The target is a WYL domain-containing protein.

Target sequence: MWDRELTSRLRAELPRWRWKSRLTHRGGTIDGETQKQNIHIEIEYARGHWFLNAYGLFGRRQPQWELTVEDARFTDFDEMVTTILAECK

Starting nanobody, numbered sequentially along the chain: QVQLVESGGGLVQAGGSLRLSCAASGYTFSIVLMGWFRQAPGKEREGVAAMVWRYGTALYADSVKGRFTISRDKGKNTVYLQMDSLKPEDTATYYCAARARIGGKISPNHWGQGTQVTVSS

Computed backbone of the complex, before any changes:
């Protein structure tokens, strides 16, 4: 449910990105890329909590590998989606 | 306590290939990210390619997509960078870098000493 909804939201809101989702209702990964950017997202879901890590090789914190979201925990799905969208914009 | 040892640099003509390797060793740790940066004289160090260790996902800088391939040997804690279709613009010192989970926290980058890659016209 939430896993397909997340993937659908990313595709709708970030249409220039190519998304490859390997999520289930328990979590997994989402990888996205454009010509200039890429991101790897890892999610675990347990008992109403999402645990998120995201990594990119681009952008805002050069010259380092960007660990853009480190061990973040959410209880609100829309808040997690907003966080992911912010890392991609 | 992560130590990184690079090898494979050298001098090559444009259009040629090189393969870099980097082995991680030291105290018990879980690698999270391992990959390559480069720095040319007078320029800032830039990311080249990274391996997300758990899932095997490869990330590339735009300038090397389609020419460079990062791969790993999980059992040896080693990454490789196959560099094909090399250009003079790829001339730089190439640094291995890794981030590891130590005591539940993801570490800052650990750096190798660098290996020189020179691509002549």
């Amino acid at each position: 449910m939430w896993d397909r909804e997340l993937t659908s939201r990313l595709r709708a809101e970030l249409p220039r990105w190519r998304w490859k989702s390997r999520l289930t209702h328990r979590g997994g990964t989402i990888d996205g890329e454009t010509q200039k950017q890429n991101i790897h997202i890892e999610i675990e879901y347990a008992r109403g909590h999402w645990f998120l890590n995201a990594y990119g090789l681009f952008g805002r914190r050069q010259p380092q590998w960007e660990l853009t979201v480190e061990d973040a925990r959410f209880t609100d799905f829309d808040e997690m989606v907003t966080t992911i969208l912010a890392e991609c914009k | 306590q992560v130590q990184l040892v690079e090898s494979g640099g050298g001098l090559v003509q444009a259009g040629g290939s090189l393969r870099l390797s980097c082995a991680a060793s030291g105290y018990t740790f879980s690698i999270v990210l391992m990959g390559w940066f480069r720095q040319a004289p007078g320029k800032e160090r830039e990311g080249v390619a990274a391996m997300v260790w758990r899932y095997g996902t490869a990330l590339y800088a735009d300038s090397v997509k389609g020419r460079f391939t990062i791969s790993r040997d999980k059992g040896k804690n080693t990454v490789y960078l196959q560099m094909d279709s090399l250009k003079p613009e790829d001339t730089a010192t190439y640094y291995c870098a890794a981030r590891a989970r130590i005591g539940g926290k993801i570490s800052p980058n650990h750096w190798g000493q660098g290996t020189q890659v020179t691509v002549s016209s």

All structures and binding outcomes here are predictions from modelled interfaces, and none has been measured.

The first variant combines L33V, V52K and I106L. Binder L33 in CDR1 rests on target Y55, V52 in CDR2 on target H40, and I106 in CDR3 on target L67 and E70. The predicted hold on the target is far looser. No reliable pose emerges, so any explanation is a guess, though a long, charged lysine may fit poorly beside target H40.

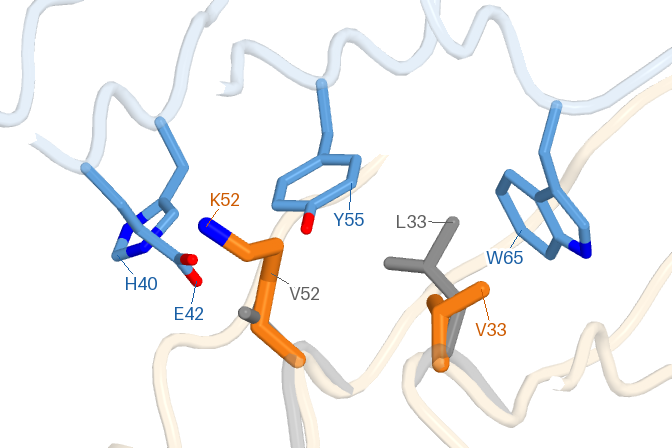
V52K and L33V laid onto the earlier pose near target H40, E42, Y55 and W65, with old side chains gray, new ones orange and target residues blue. In every panel, a dashed line is a polar contact in that particular model; the text follows the consensus of the predictions, so the two can differ.

Next come L33G and Y55E. Binder L33 touches target Y55, while the binder's own Y55, in CDR2, lies against target T29, H40 and E42. In a word, the prediction is worse. The pose is uncertain, but glycine removes a hydrophobic side chain, and glutamate could be repelled by target E42.

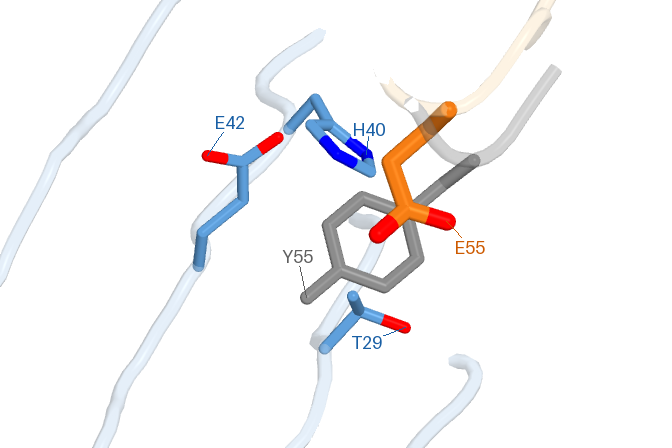
Y55E with target T29, H40 and E42.

Now take T57V, L59H and A100V. In CDR2, T57 hydrogen-bonds to target H40 and L59 touches target N38 and L57; A100 in CDR3 has no stable contact. This variant is predicted to bind more strongly, and all three replacements stay.

The pose shifts. H59 hydrogen-bonds to target D31 and packs against it and target L57 and F58, while V57 only grazes D31 and V100 still has no steady partner. Binder L33 and A97 also reach target W65. Histidine plausibly suits this mixed polar and hydrophobic patch, although its contribution isn't isolated.

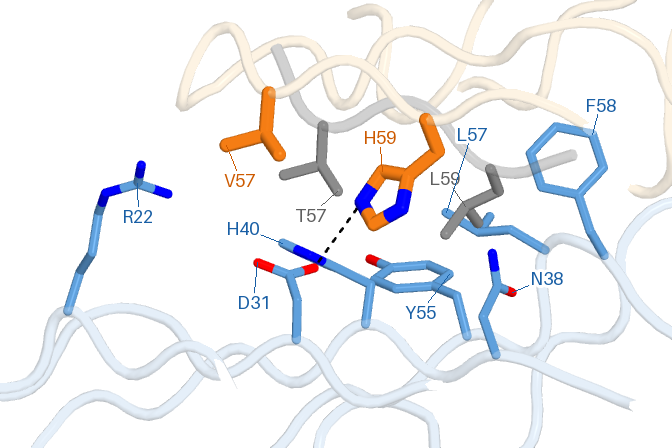
L59H and T57V with target R22, D31, N38, H40, Y55, L57 and F58.

The next replacements are V52A and R99K. Binder V52 sits against target H40, and R99 in CDR3 packs on target W65 and hydrogen-bonds to its backbone. The modelled grip is much tighter, so both carry forward. A52 and K99 keep the packing, the hydrogen bond goes, and binder V57 now meets target R22. Smaller side chains may let the surfaces settle together, but either replacement could be responsible.

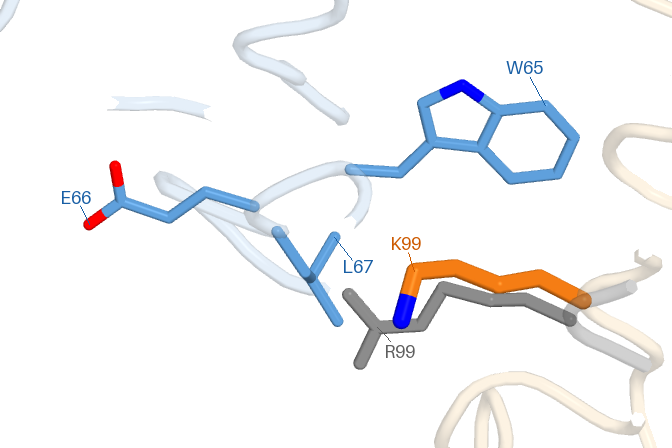
R99K with target W65, E66 and L67.

I106P and N109Y both alter CDR3. I106 packs against target L67 and E70, with a backbone hydrogen bond to E70, and N109 brushes target Q64 and W65. I'd sum up the prediction as far worse. Y109 gains packing and a hydrogen bond at target W65, but binder K99 loses its contact there. P106 keeps only the E70 packing. Proline has no backbone NH and restricts the loop, which may explain the missing bond.

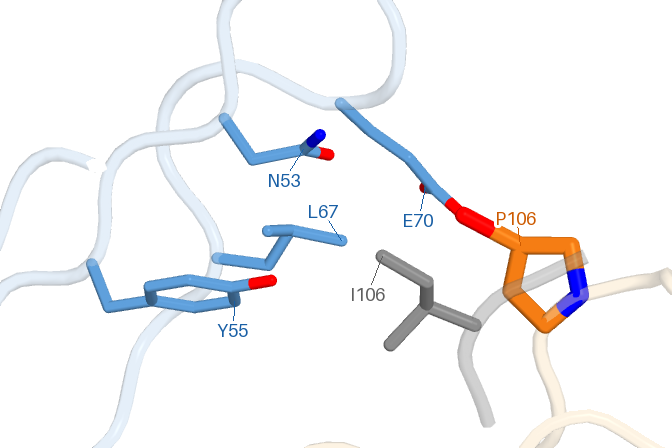
I106P with target N53, Y55, L67 and E70.

With A58P in CDR2 and P108D in CDR3, neither original residue has a lasting target contact. Predicted binding is stronger, and this becomes the best design so far. The new residues make no steady contact either, but binder framework E44 now packs against target R61, and I106 reaches target Y55. Moving prolines around may adjust the loops, though that is only an inference.

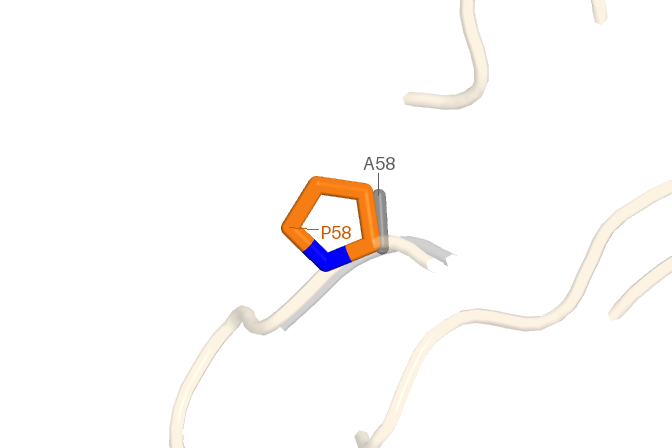
A58P, with no target residue close enough to draw.

Consider L33I, A50L and R54Y. Binder L33 spans target Y55, L57 and W65; in CDR2, A50 touches target W65 and R54 forms a salt bridge with target E44. The computed hold is far looser. L50 adds target L57 and F58, but I33 retains only W65, and Y54 hardly reaches target E44. Losing the charge pair and leucine's reach probably outweighs the added packing.

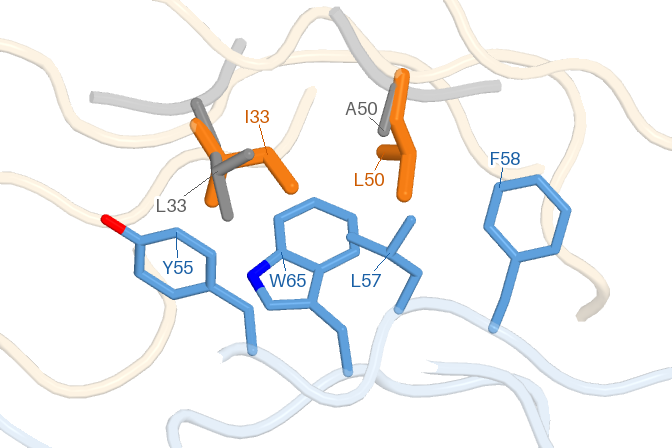
A50L and L33I with target Y55, L57, F58 and W65.

Another variant carries A52V, K99N and N109H. Binder A52 contacts target H40, K99 lies on target W65, and N109 skims target Q64 and W65. The predicted verdict is much worse, with no trustworthy pose to inspect. It undoes V52A and shortens residue 99, consistent with that earlier pair mattering, but N109H confounds the comparison.

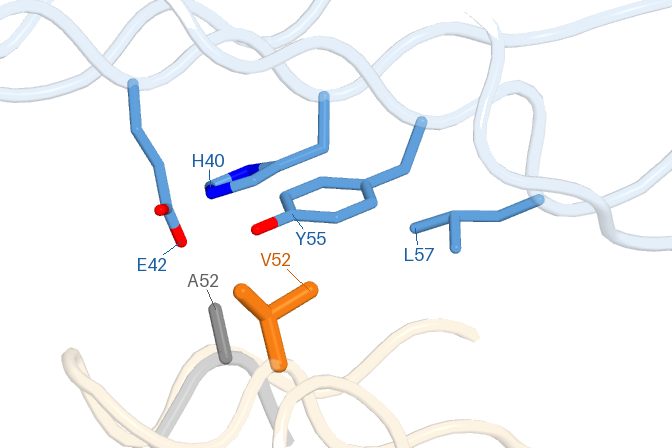
A52V with target H40, E42, Y55 and L57.

G35Q, A50F and I106V come next. Binder G35 in CDR1 barely reaches target W65, A50 packs against it, and I106 covers target Y55, L67 and E70. This variant is expected to bind far more weakly. Q35 and F50 both contact W65, but the pose moves and binder F37 loses that tryptophan. V106 gives up target Y55 and the backbone bond to E70. Added bulk likely displaces the existing fit.

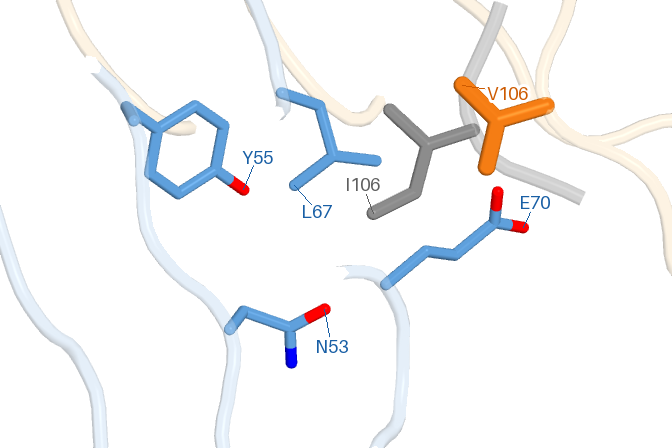
I106V with target N53, Y55, L67 and E70.

Now for L33F, Y55N and I106Y. Binder L33 and I106 share target Y55 among their partners, while binder Y55 lies along target G28, T29 and E42. The predicted grip loosens greatly. F33 and Y106 keep their packing partners, and N55 hydrogen-bonds to target R22, T29 and D31. However, binder H59 loses a hydrogen bond to target H40, and framework E44 and R45 lose target R61 and P63. The new bonds apparently don't compensate.

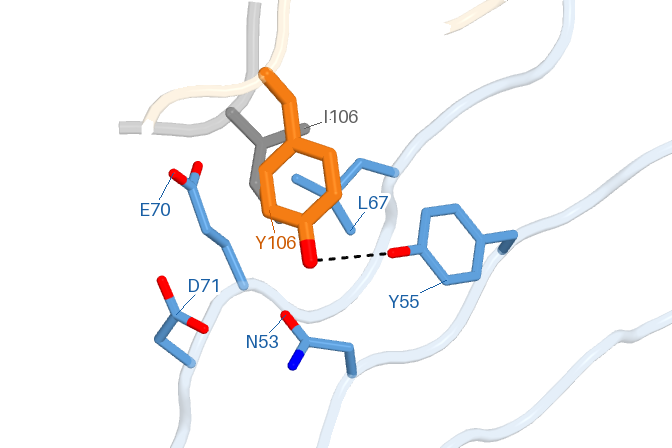
I106Y with target N53, Y55, L67, E70 and D71.

L33Y, A52S and Y55F each add or remove a hydroxyl, with L33Y also adding a ring. The original residues touch target Y55, L57 and W65, target H40, and target G28, T29 and E42, respectively. In short, the prediction is far worse. The model settles on no dependable pose, so I can't tell whether the subtle replacements matter or the bulkier residue 33 dominates.

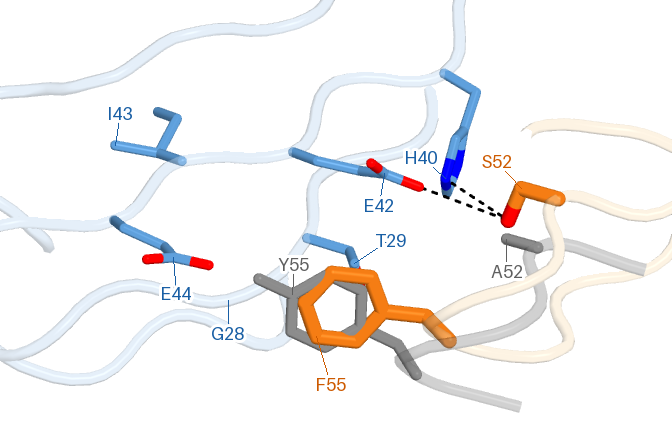
Y55F and A52S with target G28, T29, H40, E42, I43 and E44.

Then come G35R, Y55M and N109I. Binder G35 and N109 sit at the fringe of target W65, and binder Y55 covers target G28, T29 and E42. Modelled binding is much weaker. In a shifted pose, R35 bonds to the backbone of target Q64, M55 trades target T29 for I43, and I109 has no stable partner. Binder L33 loses target L57 and W65, perhaps because arginine needs room that glycine left free.

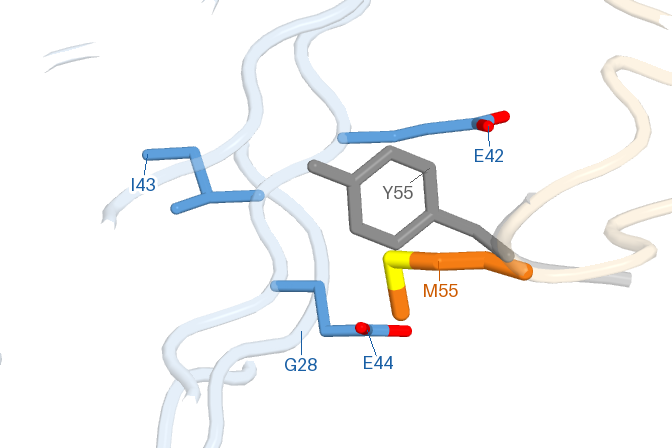
Y55M, with the old binder laid onto the new pose, near target G28, E42, I43 and E44.

The next set is V32A, A50I and V57T. These binder residues rest on target Y55, W65 and R22, respectively. The expected hold is far looser. A32 scarcely touches target Y55, T57 moves to target H40, and I50 adds target L57 and F58. Binder E44 and R45 lose their contacts with target R61 and P63, suggesting that extra packing at 50 comes at a cost elsewhere.

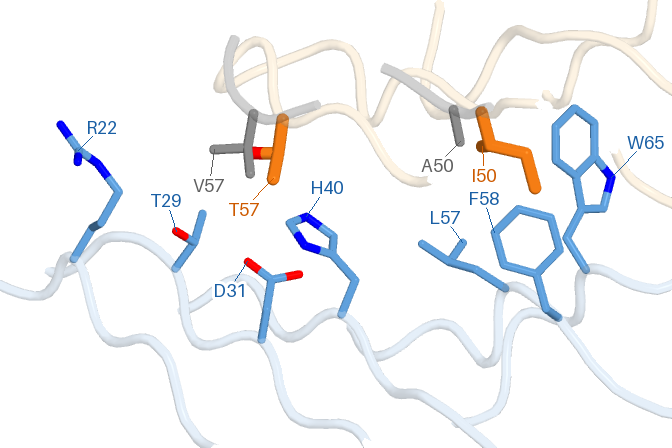
A50I and V57T with target R22, T29, D31, H40, L57, F58 and W65.

G35S and N109T replace two binder residues that only brush target W65, with N109 also near target Q64. My summary of the prediction: much worse. S35 makes no steady contact and T109 remains marginal, yet the same framework contacts disappear, along with the bond from binder H59 to target H40. The local contacts don't explain so large an effect.

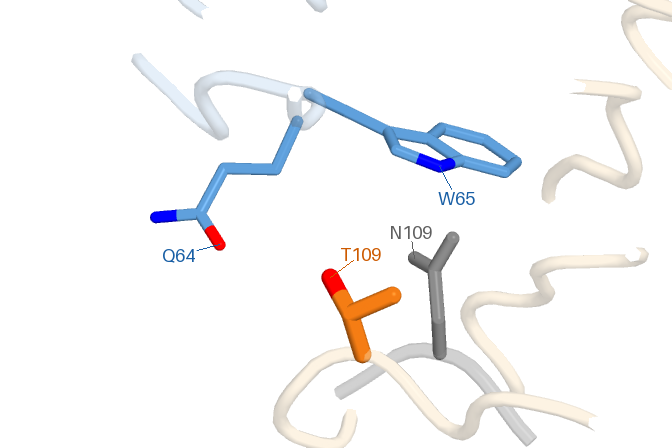
N109T with target Q64 and W65.

Take V32F, L33H and R101S. Binder V32 and L33 both pack against target Y55, and R101 in CDR3 pairs with target D71. This variant is predicted to bind far more weakly, and its placement is uncertain. Serine cannot make the salt bridge, and two new rings may crowd the target tyrosine.

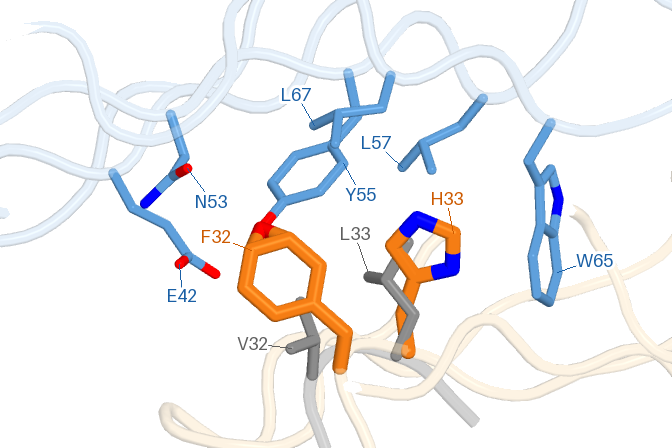
L33H and V32F with target E42, N53, Y55, L57, W65 and L67.

A50S and K99G alter two binder residues that pack on target W65. The computed grip is much looser. S50 keeps the contact, but G99 hardly makes it, and binder I106 stops packing on target E70. Losing lysine's carbon chain probably uncovers part of the tryptophan, and glycine may also loosen CDR3.

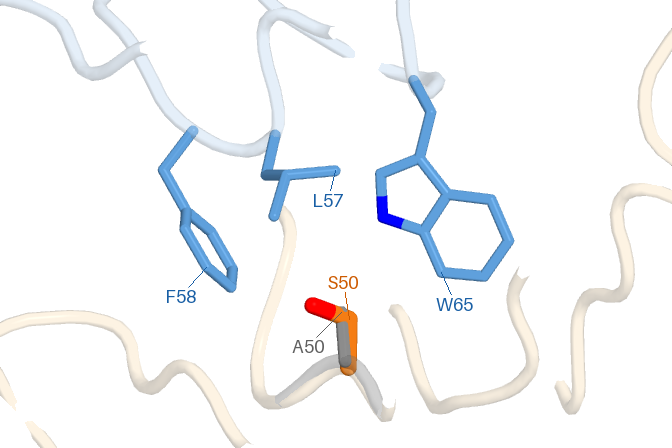
A50S with target L57, F58 and W65.

R54K and I106L are both conservative. Binder R54 packs and pairs with target E44, while I106 touches target Y55, L67 and E70. Put simply, the prediction is worse. K54 preserves the salt bridge but not the packing, and L106 keeps only target L67. Shape seems to matter even when charge and hydrophobicity are preserved.

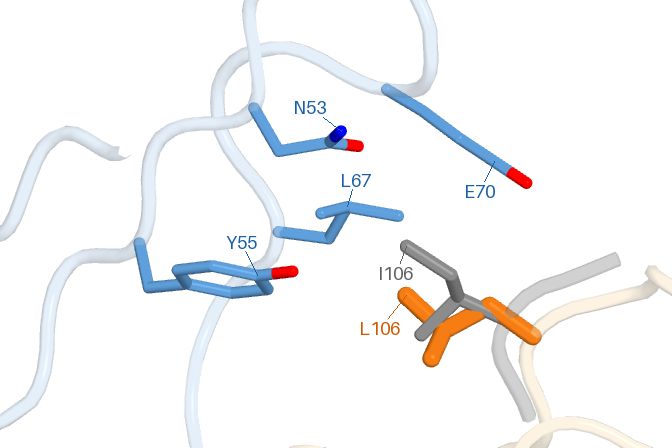
I106L with target N53, Y55, L67 and E70.

G35I and A50M enlarge two binder residues beside target W65, which G35 grazes and A50 packs against. Predicted binding is far weaker. Both new side chains touch the tryptophan, but the pose shifts and binder L33 and F37 lose it. The likely reading is that they fill space the tryptophan needs.

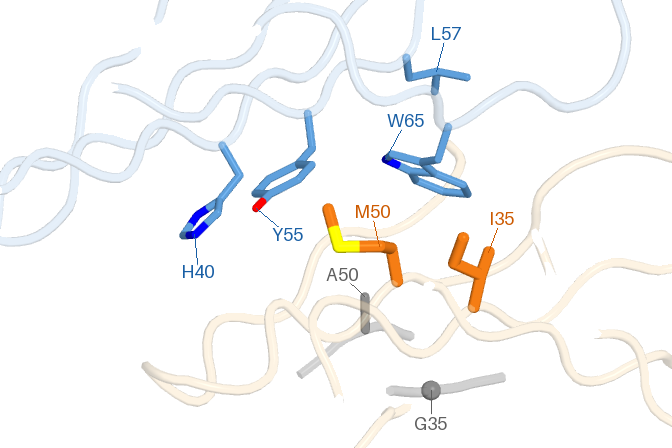
A50M and G35I with target H40, Y55, L57 and W65.

Y55R comes paired with A97L. Binder Y55 lies on target G28, T29 and E42, and A97 at the base of CDR3 touches target W65. The predicted hold is far looser, and no convincing pose results. Arginine might have paired with target E42, but losing the ring or crowding W65 with leucine could outweigh that.

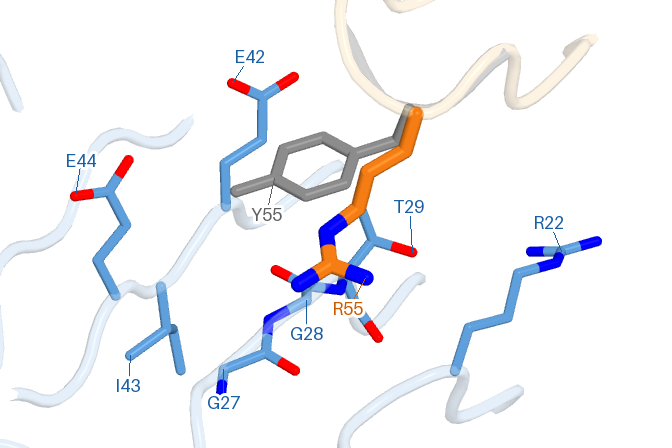
Y55R laid onto the earlier pose near target R22, G27, G28, T29, E42, I43 and E44.

The best design overall carries V52A, T57V, A58P, L59H, R99K, A100V and P108D. It is predicted to bind far better than the starting nanobody, with a confidently modelled interface.

Final sequence: QVQLVESGGGLVQAGGSLRLSCAASGYTFSIVLMGWFRQAPGKEREGVAAMAWRYGVPHYADSVKGRFTISRDKGKNTVYLQMDSLKPEDTATYYCAAKVRIGGKISDNHWGQGTQVTVSS

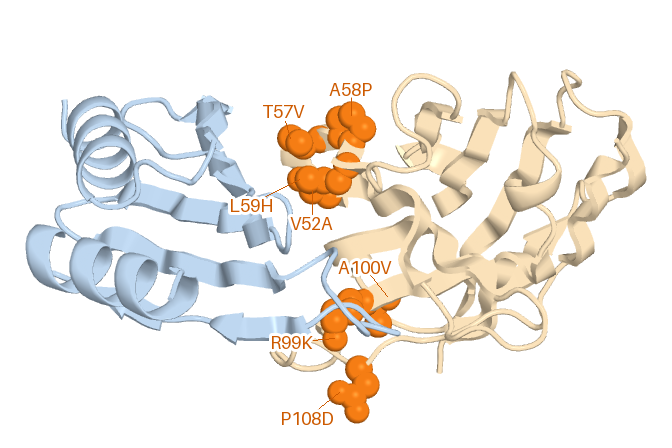
The final complex, with the target pale blue, the binder pale orange and side chains that differ from the start as orange spheres.

The predictions favor a close-fitting pocket for target W65, lined by binder L33, F37, A50, A97 and the carbon chain of K99, with glycine at 35. They also favor medium-sized hydrophobic side chains against target Y55: V32, L33 and I106, the last extending to target L67 and E70. In CDR2, the preferred set is a small alanine at 52 against target H40, tyrosine at 55 over target G28, T29 and E42, and histidine at 59 bonding to target D31 and H40.

Complementary charges complete the modelled interface. Binder R54, K65, R101 and K105 pair with target E44, E33, D71 and E70, respectively, and binder E44 pairs with target R61.

The predictions argue against adding bulk at binder positions 35 and 50, replacing L33, Y55 or I106 even conservatively, or removing salt bridges. Since every variant combines replacements, these preferences are inferred, but new local contacts repeatedly fail to pay off when the surrounding fit is disturbed.